The target is a DeoR family transcriptional regulator from Bacillaceae.

Target sequence: MLNAERHFIILQVLKEKETATVHELSEATGASVSTIRRDLVQLEEENQLKRIHGGASLFRSKGTEPSLGEKSTQNMSEKEKIASYAAELVKDGDCIFLDPGTTTQKMAPFLQHKQVIVVTNGYQVIESLLAEGITTYVIGGKFKSRTGAMTGVKALESIETYRFDKCFIGINGIHESLGYTTADPDEAIIKQAAIKLSRDAYILADYSKIGEAAFSKVADIEACTIITNEHPETNYDQVSKHTTVEVVKI

Starting minibinder sequence: MPDYPAFTKAEQKEEYRRHLREARLAVQNGASGDRIKDIIRHLLALMPLLTRAERAALIAQARREAQ

The predicted pose of the binder on its target:
């Protein structure tokens, strides 16, 4: 069996099962365990899968969300560029909603000289806003320590007392037919409300979110303007047909 | 809510530092959102009484203490 044929079978098994052990891949391919381990090293180096203990997994699943620590280290320079572009859209006198997220929290330094009122349900965003002395209203509710978000019925009741000129929303997936999606249904509800309460809604997401989908729907693709970064291999056409896509140059 | 404007600058800084530490510990320990919101309300009341440099220094100190 050719290496390419074996690698194709490995990736097909992972597409069907999301994860597989080395023994499962050995059975599917007819290759030895040692051969499969070498293949997994090569495929991981090519960014086609992730090795895990005793096997392999595809890089992302719909139900998995990165921790705040993981989000903080991913695409850091690109997140600052997206945040800077987003902050330029804010006008003096705006009332805005900032969603929890590593990209949205990076907006705070760029807002320091604007006359803005910020409403947020994100703990990390609040810390950044405090550093800059920005007028902030906090939505309380159930605290989710993994993402720093405040959610639930109390949070929803609180956000509905506001109206926004703009909202800036983090997301896990942007898909032309599935819309904007996020991993946690409780967070999705607050994002939905923020979008409905805003004159203009903006999605802040790096290129890796395009073509992806997560567990919970937030909005249809047409409801928001997408602010993302430039990447040579990304096909923006699949989403730009349906809404405005602002691609921030490096 | 304490009358923070009536505090001395030293007292205002100490209260800001204390609430920053309390907020970080509350997050680390999985406290309720209502408790975290209450701590943040104190930080927001103190925020306009301090300079940007003072806030930055106190936030940096709190980050070092949380390690």
């Amino acid at each position: 069996m050719l290496n390419a044929e074996r690698h194709f079978i490995i990736l097909q098994v992972l597409k069907e099962k999301e994860t597989a052990t080395v023994h499962e891949l050995s059975e599917a391919t007819g290759a030895s365990v040692s051969t499969i381990r070498r293949d997994l090293v090569q495929l991981e180096e090519e960014n086609q899968l992730k090795r895990i203990h005793g096997g392999a997994s595809l890089f992302r699943s719909k139900g998995t969300e990165p921790s705040l620590g993981e989000k903080s280290t991913q695409n850091m320079s690109e997140k600052e560029k997206i945040a800077s572009y987003a902050a330029e859209l804010v006008k003096d006198g705006d009332c805005i909603f900032l969603d929890p997220g590593t990209t949205t929290q990076k907006m705070a330094p760029f807002l320091q000289h604007k006359q803005v009122i910020v409403v947020t349900n994100g703990y990390q965003v609040i810390e950044s806003l405090l550093a800059e002395g920005i007028t902030t209203y906090v939505i309380g509710g159930k605290f989710k320590s993994r993402t720093g978000a405040m959610t639930g019925v109390k949070a929803l009741e609180s956000i509905e007392t506001y109206r926004f000129d703009k909202c800036f929303i983090g997301i896990n997936g942007i898909h032309e037919s599935l819309g904007y999606t996020t991993a946690d249904p409780d967070e999705a509800i607050i994002k939905q409300a923020a979008i409905k309460l805003s004159r203009d809604a903006y999605i802040l997401a790096d290129y890796s979110k395009i073509g992806e989908a997560a567990f919970s729907k937030v909005a249809d693709i047409e409801a928001c303007t997408i602010i993302t970064n430039e990447h040579p291999e990304t096909n923006y056409d699949q989403v730009s047909k349906h809404t405005t896509v602002e691609v921030v140059k490096i | 809510m304490p009358d923070y404007p009536a505090f001395t600058k030293a007292e205002q800084k100490e209260e800001y530092r204390r609430h920053l530490r309390e907020a970080r510990l509350a997050v680390q320990n999985g406290a309720s959102g209502d408790r975290i919101k209450d701590i943040i309300r104190h930080l927001l009341a103190l925020m306009p009484l301090l300079t940007r440099a003072e806030r930055a220094a106190l936030i940096a100190q709190a980050r070092r203490e949380a390690q």

All the structures and binding outcomes that follow are computed, and none has been measured.

What happens if the binder's alanine 23, which only grazes the target's Tyr123, is changed to glutamate?

Result: The variant is predicted to bind far worse than its parent, the starting design, and cannot be placed reliably on the target. A larger, negative side chain probably fits poorly near the target's Tyr123 and Glu127. The substitution is dropped.

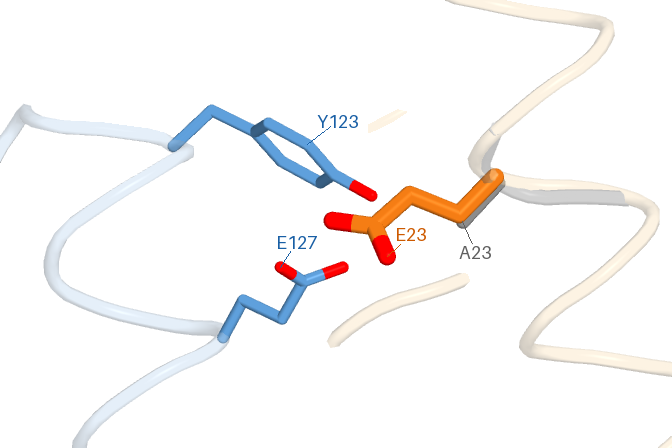
Alanine 23 to glutamate laid onto the parent's pose, with the old side chain gray, the new one orange and target Tyr123 and Glu127 blue. Each close-up shows one of several predicted models, with close polar atoms joined by dashes; the description keeps to bonds found in a majority of the models.

The binder's Val27 rests against two target rings, Tyr123 and Phe143. What comes of changing valine 27 to tyrosine?

Result: Predicted binding is essentially unchanged. The tyrosine keeps both contacts and hydrogen bonds to the target's Gln124 and the backbone of Ser145. Those bonds may merely replace bonds to water. Valine stays.

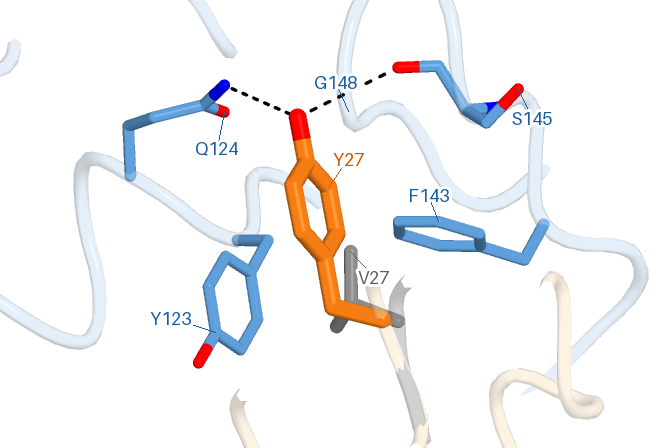
Valine 27 to tyrosine, with target Tyr123, Gln124, Phe143 and Ser145.

How does the binder respond to changing leucine 43 to phenylalanine, where the leucine lies against the target's Leu130?

Result: Predicted binding is greatly reduced, and no dependable complex emerges. Both side chains are hydrophobic, so the ring's size or shape is the likely problem. Leucine stays.

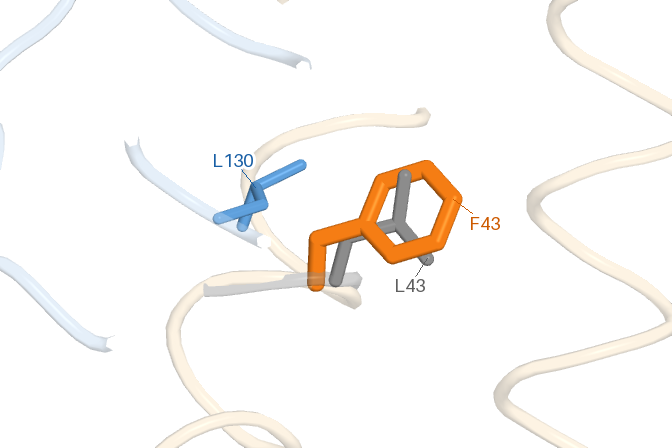
Leucine 43 to phenylalanine laid onto the parent's pose, with target Leu130.

In the binder's third helix, Ile59 touches the target's Ala131. What does changing isoleucine 59 to glutamine do?

Result: This trial comes out ahead in the prediction and becomes the parent. Glutamine still touches Ala131 and adds a hydrogen bond to the backbone of the target's Glu127. Its amide plausibly satisfies a polar group that isoleucine cannot.

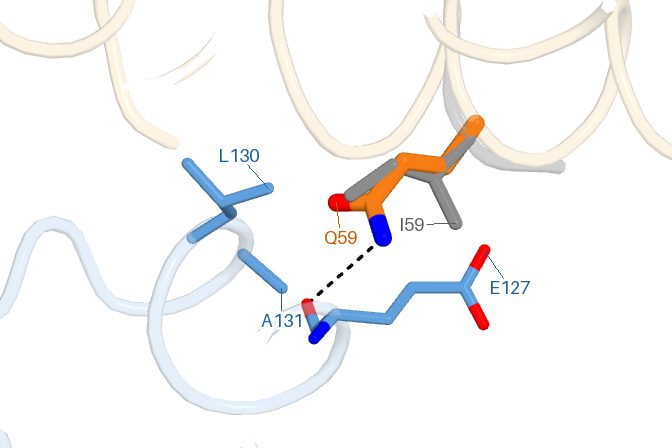
Isoleucine 59 to glutamine, with target Glu127, Leu130 and Ala131.

The binder's Arg55 hydrogen bonds to the target backbone at Leu130 and Ala131. What follows from changing arginine 55 to lysine?

Result: The substitution is predicted to be very harmful, leaving the binder's position uncertain, and is dropped. Lysine keeps the positive charge, so what probably matters is arginine's broad guanidinium group, which can donate hydrogen bonds to neighbouring carbonyls at once.

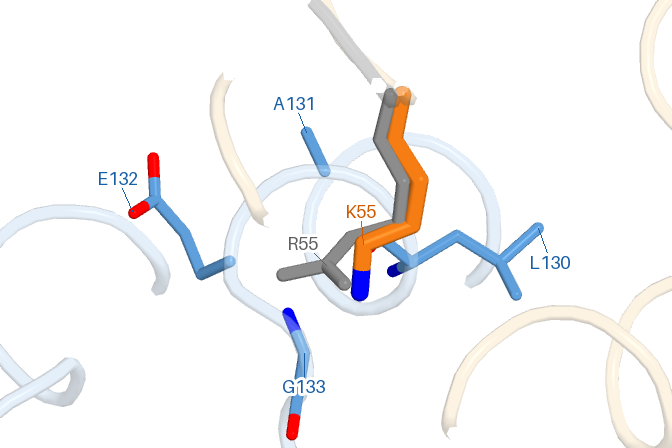
Arginine 55 to lysine laid onto the parent's pose, with target Leu130, Ala131, Glu132 and Gly133.

In the binder's second helix, Ile40 sits against the target's Tyr123 and Ile126. How does changing isoleucine 40 to leucine, its isomer, fare?

Result: It is predicted to bind worse, although leucine keeps both contacts and also reaches the target's Val138. The contacts do not explain the loss; isoleucine's branching may simply fit better. The parent stands.

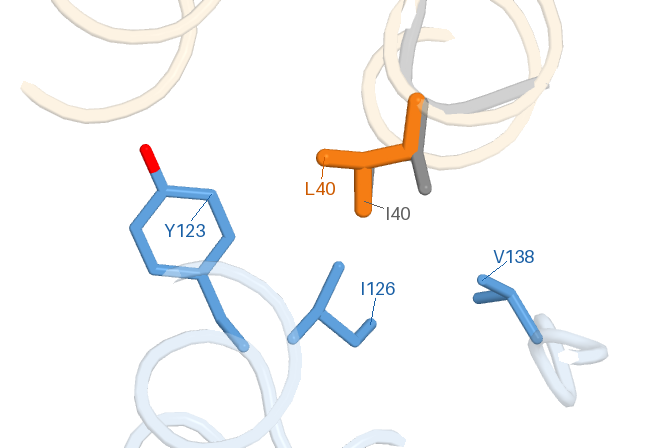
Isoleucine 40 to leucine, with target Tyr123, Ile126 and Val138.

And what of isoleucine 40 to threonine, at the same spot against the target's Tyr123 and Ile126?

Result: Predicted binding is reduced, so isoleucine stays. Threonine touches the target's Ile126 and Val138 but leaves Tyr123. The binder's Gly33 and Asp34 gain hydrogen bonds to the target backbone at Gly141, while the binder's Gln59 loses its backbone bond. Threonine shares isoleucine's branching and leucine its nonpolar bulk, which suggests that the site prefers both together.

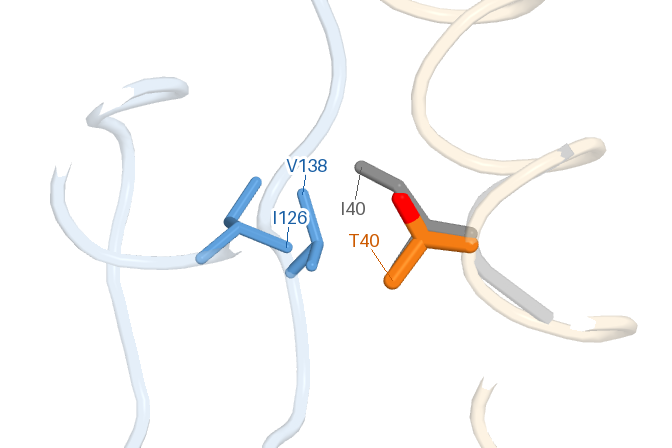
Isoleucine 40 to threonine, with target Ile126 and Val138.

The binder's Met47 lies across the target's Leu130, Gly133 and Ile134, while its Gln59 meets the target's Ala131 and the backbone of Glu127. What if one trial changes methionine 47 to leucine and glutamine 59 to phenylalanine?

Result: The pair comes out far behind in the prediction, without a trustworthy placement, and is dropped. Leucine has less reach than methionine, and phenylalanine cannot make glutamine's hydrogen bond. Either change could be responsible.

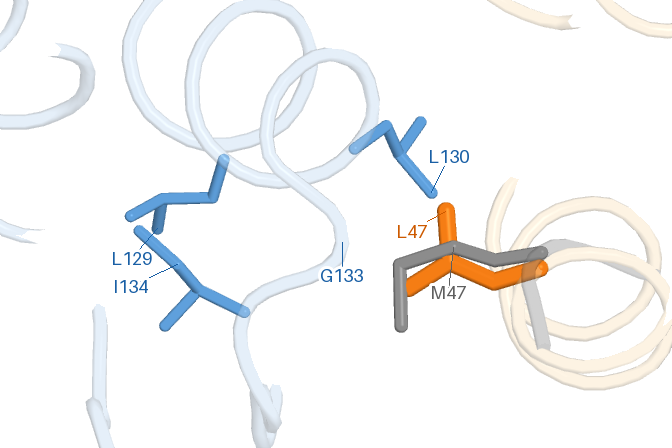
Methionine 47 to leucine laid onto the parent's pose, with target Leu129, Leu130, Gly133 and Ile134.

Leu20, in the binder's first helix, makes no consistent contact with the target. What is the effect of changing leucine 20 to phenylalanine?

Result: Predicted binding is greatly improved, and this variant becomes the parent. The ring lies against the target's Glu127. Relative to the previous parent, the binder's Arg63 gains a salt bridge to that glutamate, and its Arg55 settles against the target's Ala131. The ring may fill a gap and steady its neighbours.

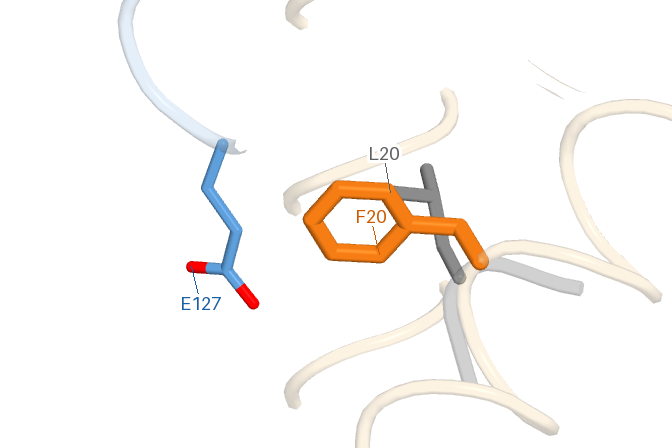
Leucine 20 to phenylalanine, with target Glu127.

The binder's Leu44 presses against the target's Leu130. What happens on changing leucine 44 to alanine?

Result: The substitution is predicted to be strongly deleterious and is dropped. Alanine hardly reaches Leu130, and the binder's Ile40 loses touch with the target's Tyr123. The shorter side chain probably leaves a hollow in the hydrophobic interface.

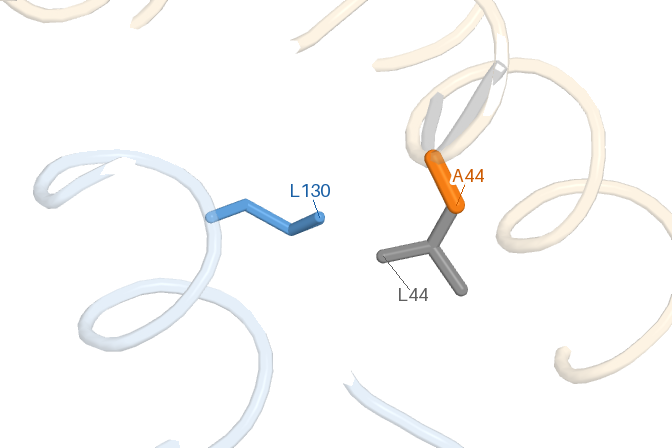
Leucine 44 to alanine, with target Leu130.

The binder's Lys37 touches the target's Val138, and its Arg41 has no regular partner on the target. How do lysine 37 to tyrosine and arginine 41 to glutamine fare together?

Result: The pair is predicted to be beneficial, and both are carried forward. Tyr37 covers the target's Val138 and Gly140, while Gln41 just brushes Val138. The binder's Ile36 trades the target's Tyr123 for Met150, and the binder's Leu44 reaches the target's Thr136. A flat ring may suit this stretch of strand and loop, but neither substitution is tested alone.

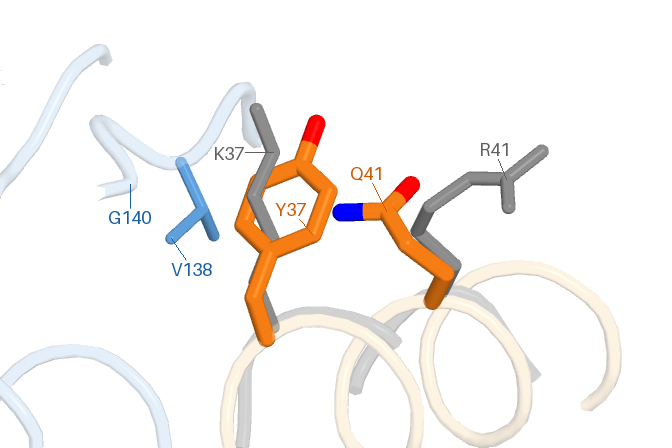
Lysine 37 to tyrosine and arginine 41 to glutamine, with target Val138 and Gly140.

The binder's Arg24 forms a salt bridge with the target's Glu127, and its Ile36 contacts the target's Phe143 and Met150. What about arginine 24 to glutamate with isoleucine 36 to tyrosine?

Result: The variant is predicted to bind far worse, and the parent stands. Glu24 puts a negative charge beside Glu127. Tyr36 meets the target's Tyr123, Ile126 and Met150, while the binder's Ala23 and Ile40 lose Tyr123. Repulsion and crowding may both contribute.

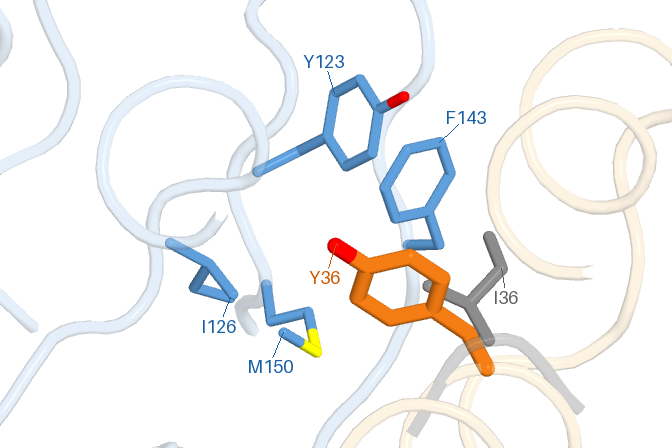
Isoleucine 36 to tyrosine, with target Tyr123, Ile126, Phe143 and Met150.

The binder's Leu44 now touches the target's Leu130 and Thr136. What does changing leucine 44 to glutamate do?

Result: Predicted binding is sharply reduced, although glutamate touches the same residues. The likely cost is burying a charge against a largely nonpolar surface. Together with the alanine trial, this suggests a need for both bulk and hydrophobicity. Leucine stays.

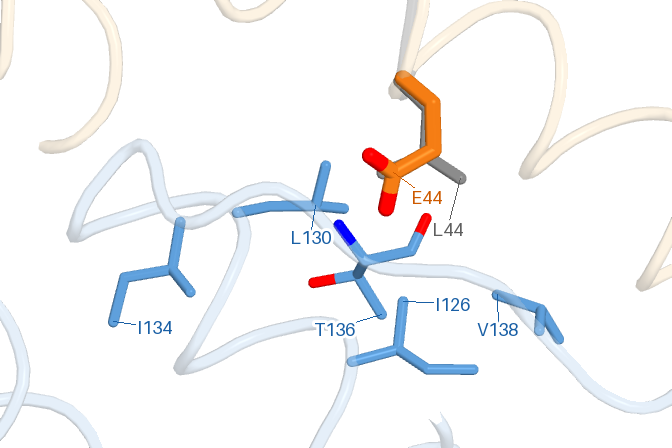
Leucine 44 to glutamate, with target Ile126, Leu130, Ile134, Thr136 and Val138.

In the parent, Ala23 rests on the target's Tyr123, and Arg63 pairs with the target's Glu127. What comes of alanine 23 to tyrosine with arginine 63 to histidine?

Result: This trial comes out far behind in the prediction and is set aside. Tyr23 contacts Tyr123 and Glu127 and hydrogen bonds to the backbone of Tyr123, but His63 makes no lasting contact, and the binder's Ile40 exchanges the target's Tyr123 for Val138. The lost salt bridge, the added bulk or both may explain it.

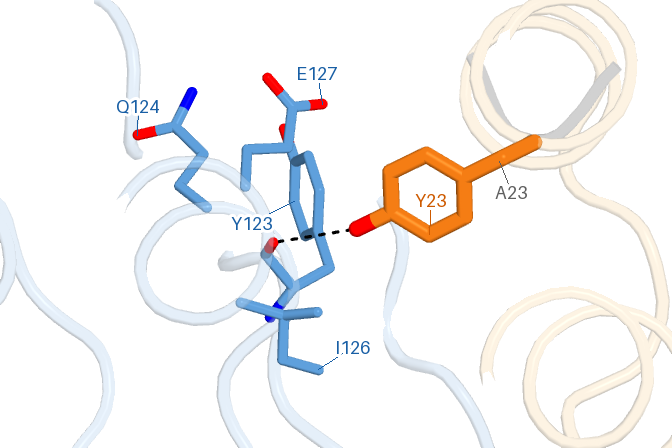
Alanine 23 to tyrosine, with target Tyr123, Gln124, Ile126 and Glu127.

Ala31, in a binder loop, skims the target's Phe143, while the binder's Ile40 meets the target's Tyr123 and Ile126. How do alanine 31 to phenylalanine and isoleucine 40 to phenylalanine fare?

Result: Together they are predicted to be harmful, and neither is kept. Phe31 still only skims Phe143. Phe40 adds the target's Leu130, but the binder's Ala23 loses Tyr123. This fits a preference for isoleucine's shape at position 40, though the two effects cannot be separated.

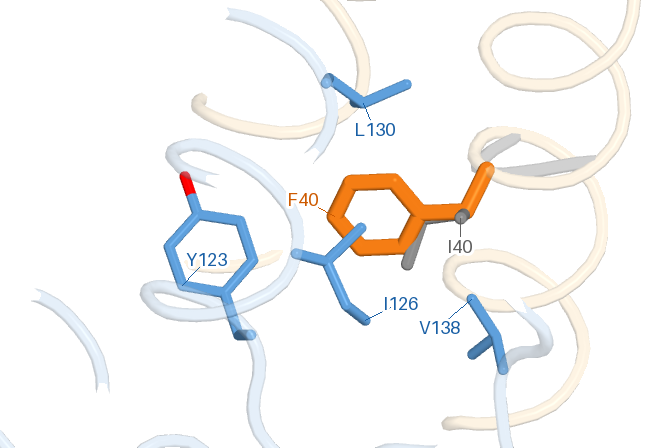
Isoleucine 40 to phenylalanine, with target Tyr123, Ile126, Leu130 and Val138.

The binder's Phe20 lies on the target's Glu127, and its Arg52 makes a hydrogen bond to the target's Gln112 and a salt bridge to Glu132. What follows from phenylalanine 20 to arginine with arginine 52 to threonine?

Result: The variant is predicted to bind worse and is dropped. Arg20 forms a salt bridge with Glu127, but the binder's Arg24 loses its own. Thr52 only grazes the target's Ala131, and the binder's Gln59 lets go of that residue. The new bridge appears merely to replace an old one, leaving the other losses uncompensated.

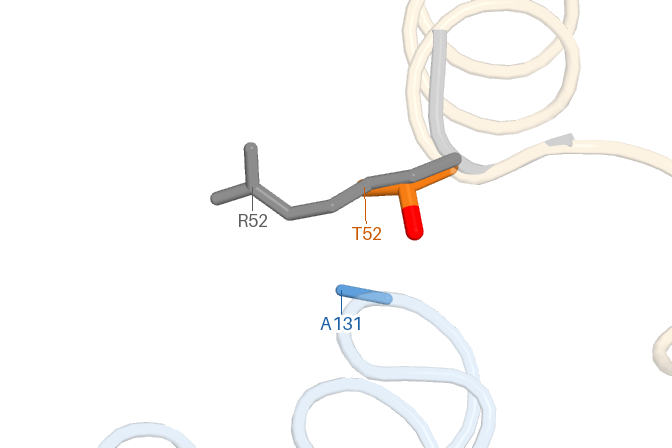
Arginine 52 to threonine, with target Ala131.

The binder's Tyr16 lightly touches the target's Leu130. What happens on changing tyrosine 16 to phenylalanine?

Result: The substitution is predicted to be neutral, and the parent stands. Phe16 has no consistent target contact. The binder's Phe20 gains Leu130, while its Gln59 loses the hydrogen bond to the target's Ala131 backbone. The hydroxyl seems to matter little.

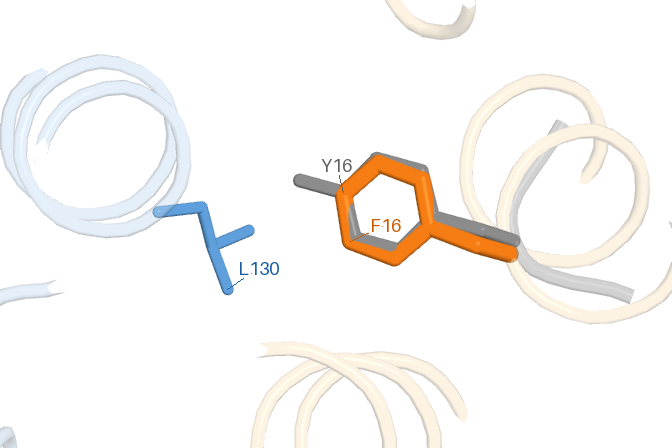
Tyrosine 16 to phenylalanine, with target Leu130.

The best design of the series carries leucine 20 to phenylalanine, lysine 37 to tyrosine, arginine 41 to glutamine and isoleucine 59 to glutamine. It is predicted to bind far better than the start, with a confidently modelled interface.

Final sequence: MPDYPAFTKAEQKEEYRRHFREARLAVQNGASGDRIYDIIQHLLALMPLLTRAERAALQAQARREAQ

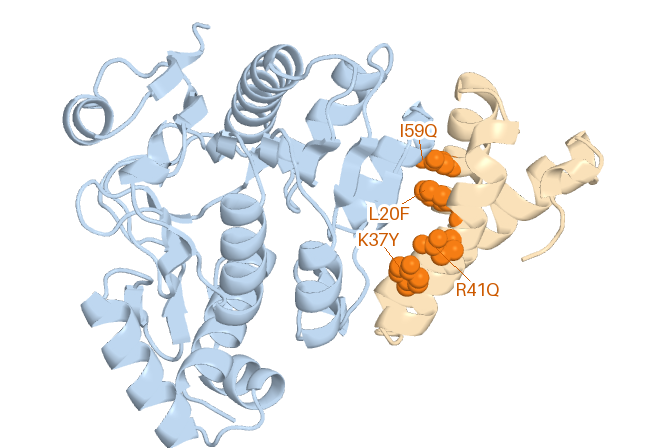
The final complex, with the target pale blue, the binder pale orange and the side chains that differ from the start as orange spheres.

What, then, does this target want from a binder? The predictions favor closely fitted nonpolar side chains over its Tyr123, Ile126, Leu130, Phe143 and Met150. The binder supplies a small Ala23, branched Val27, Ile36 and Ile40, leucines at 43 and 44, and a flexible Met47. They also favor phenylalanine at binder position 20 and, as a pair, Tyr37 and Gln41 near the target's Val138.

Among polar contacts, the favored design keeps salt bridges from the binder's Arg24 and Arg63 to the target's Glu127, from Arg52 to the target's Glu132, and from Asp34 to the target's Lys154, although no trial isolates them. The evidence is more direct for the binder's Arg55 and Gln59, which hydrogen bond to the target backbone.

Binder positions 16 and 27 tolerate the aromatic substitutions tried. The predictions disfavor glutamate at 23 or 44, alanine at 44, phenylalanine at 43, lysine at 55, leucine or threonine at 40, and probably a negative charge at 24. Across these trials, a side chain's fit and chemistry appear to matter more than extra contacts.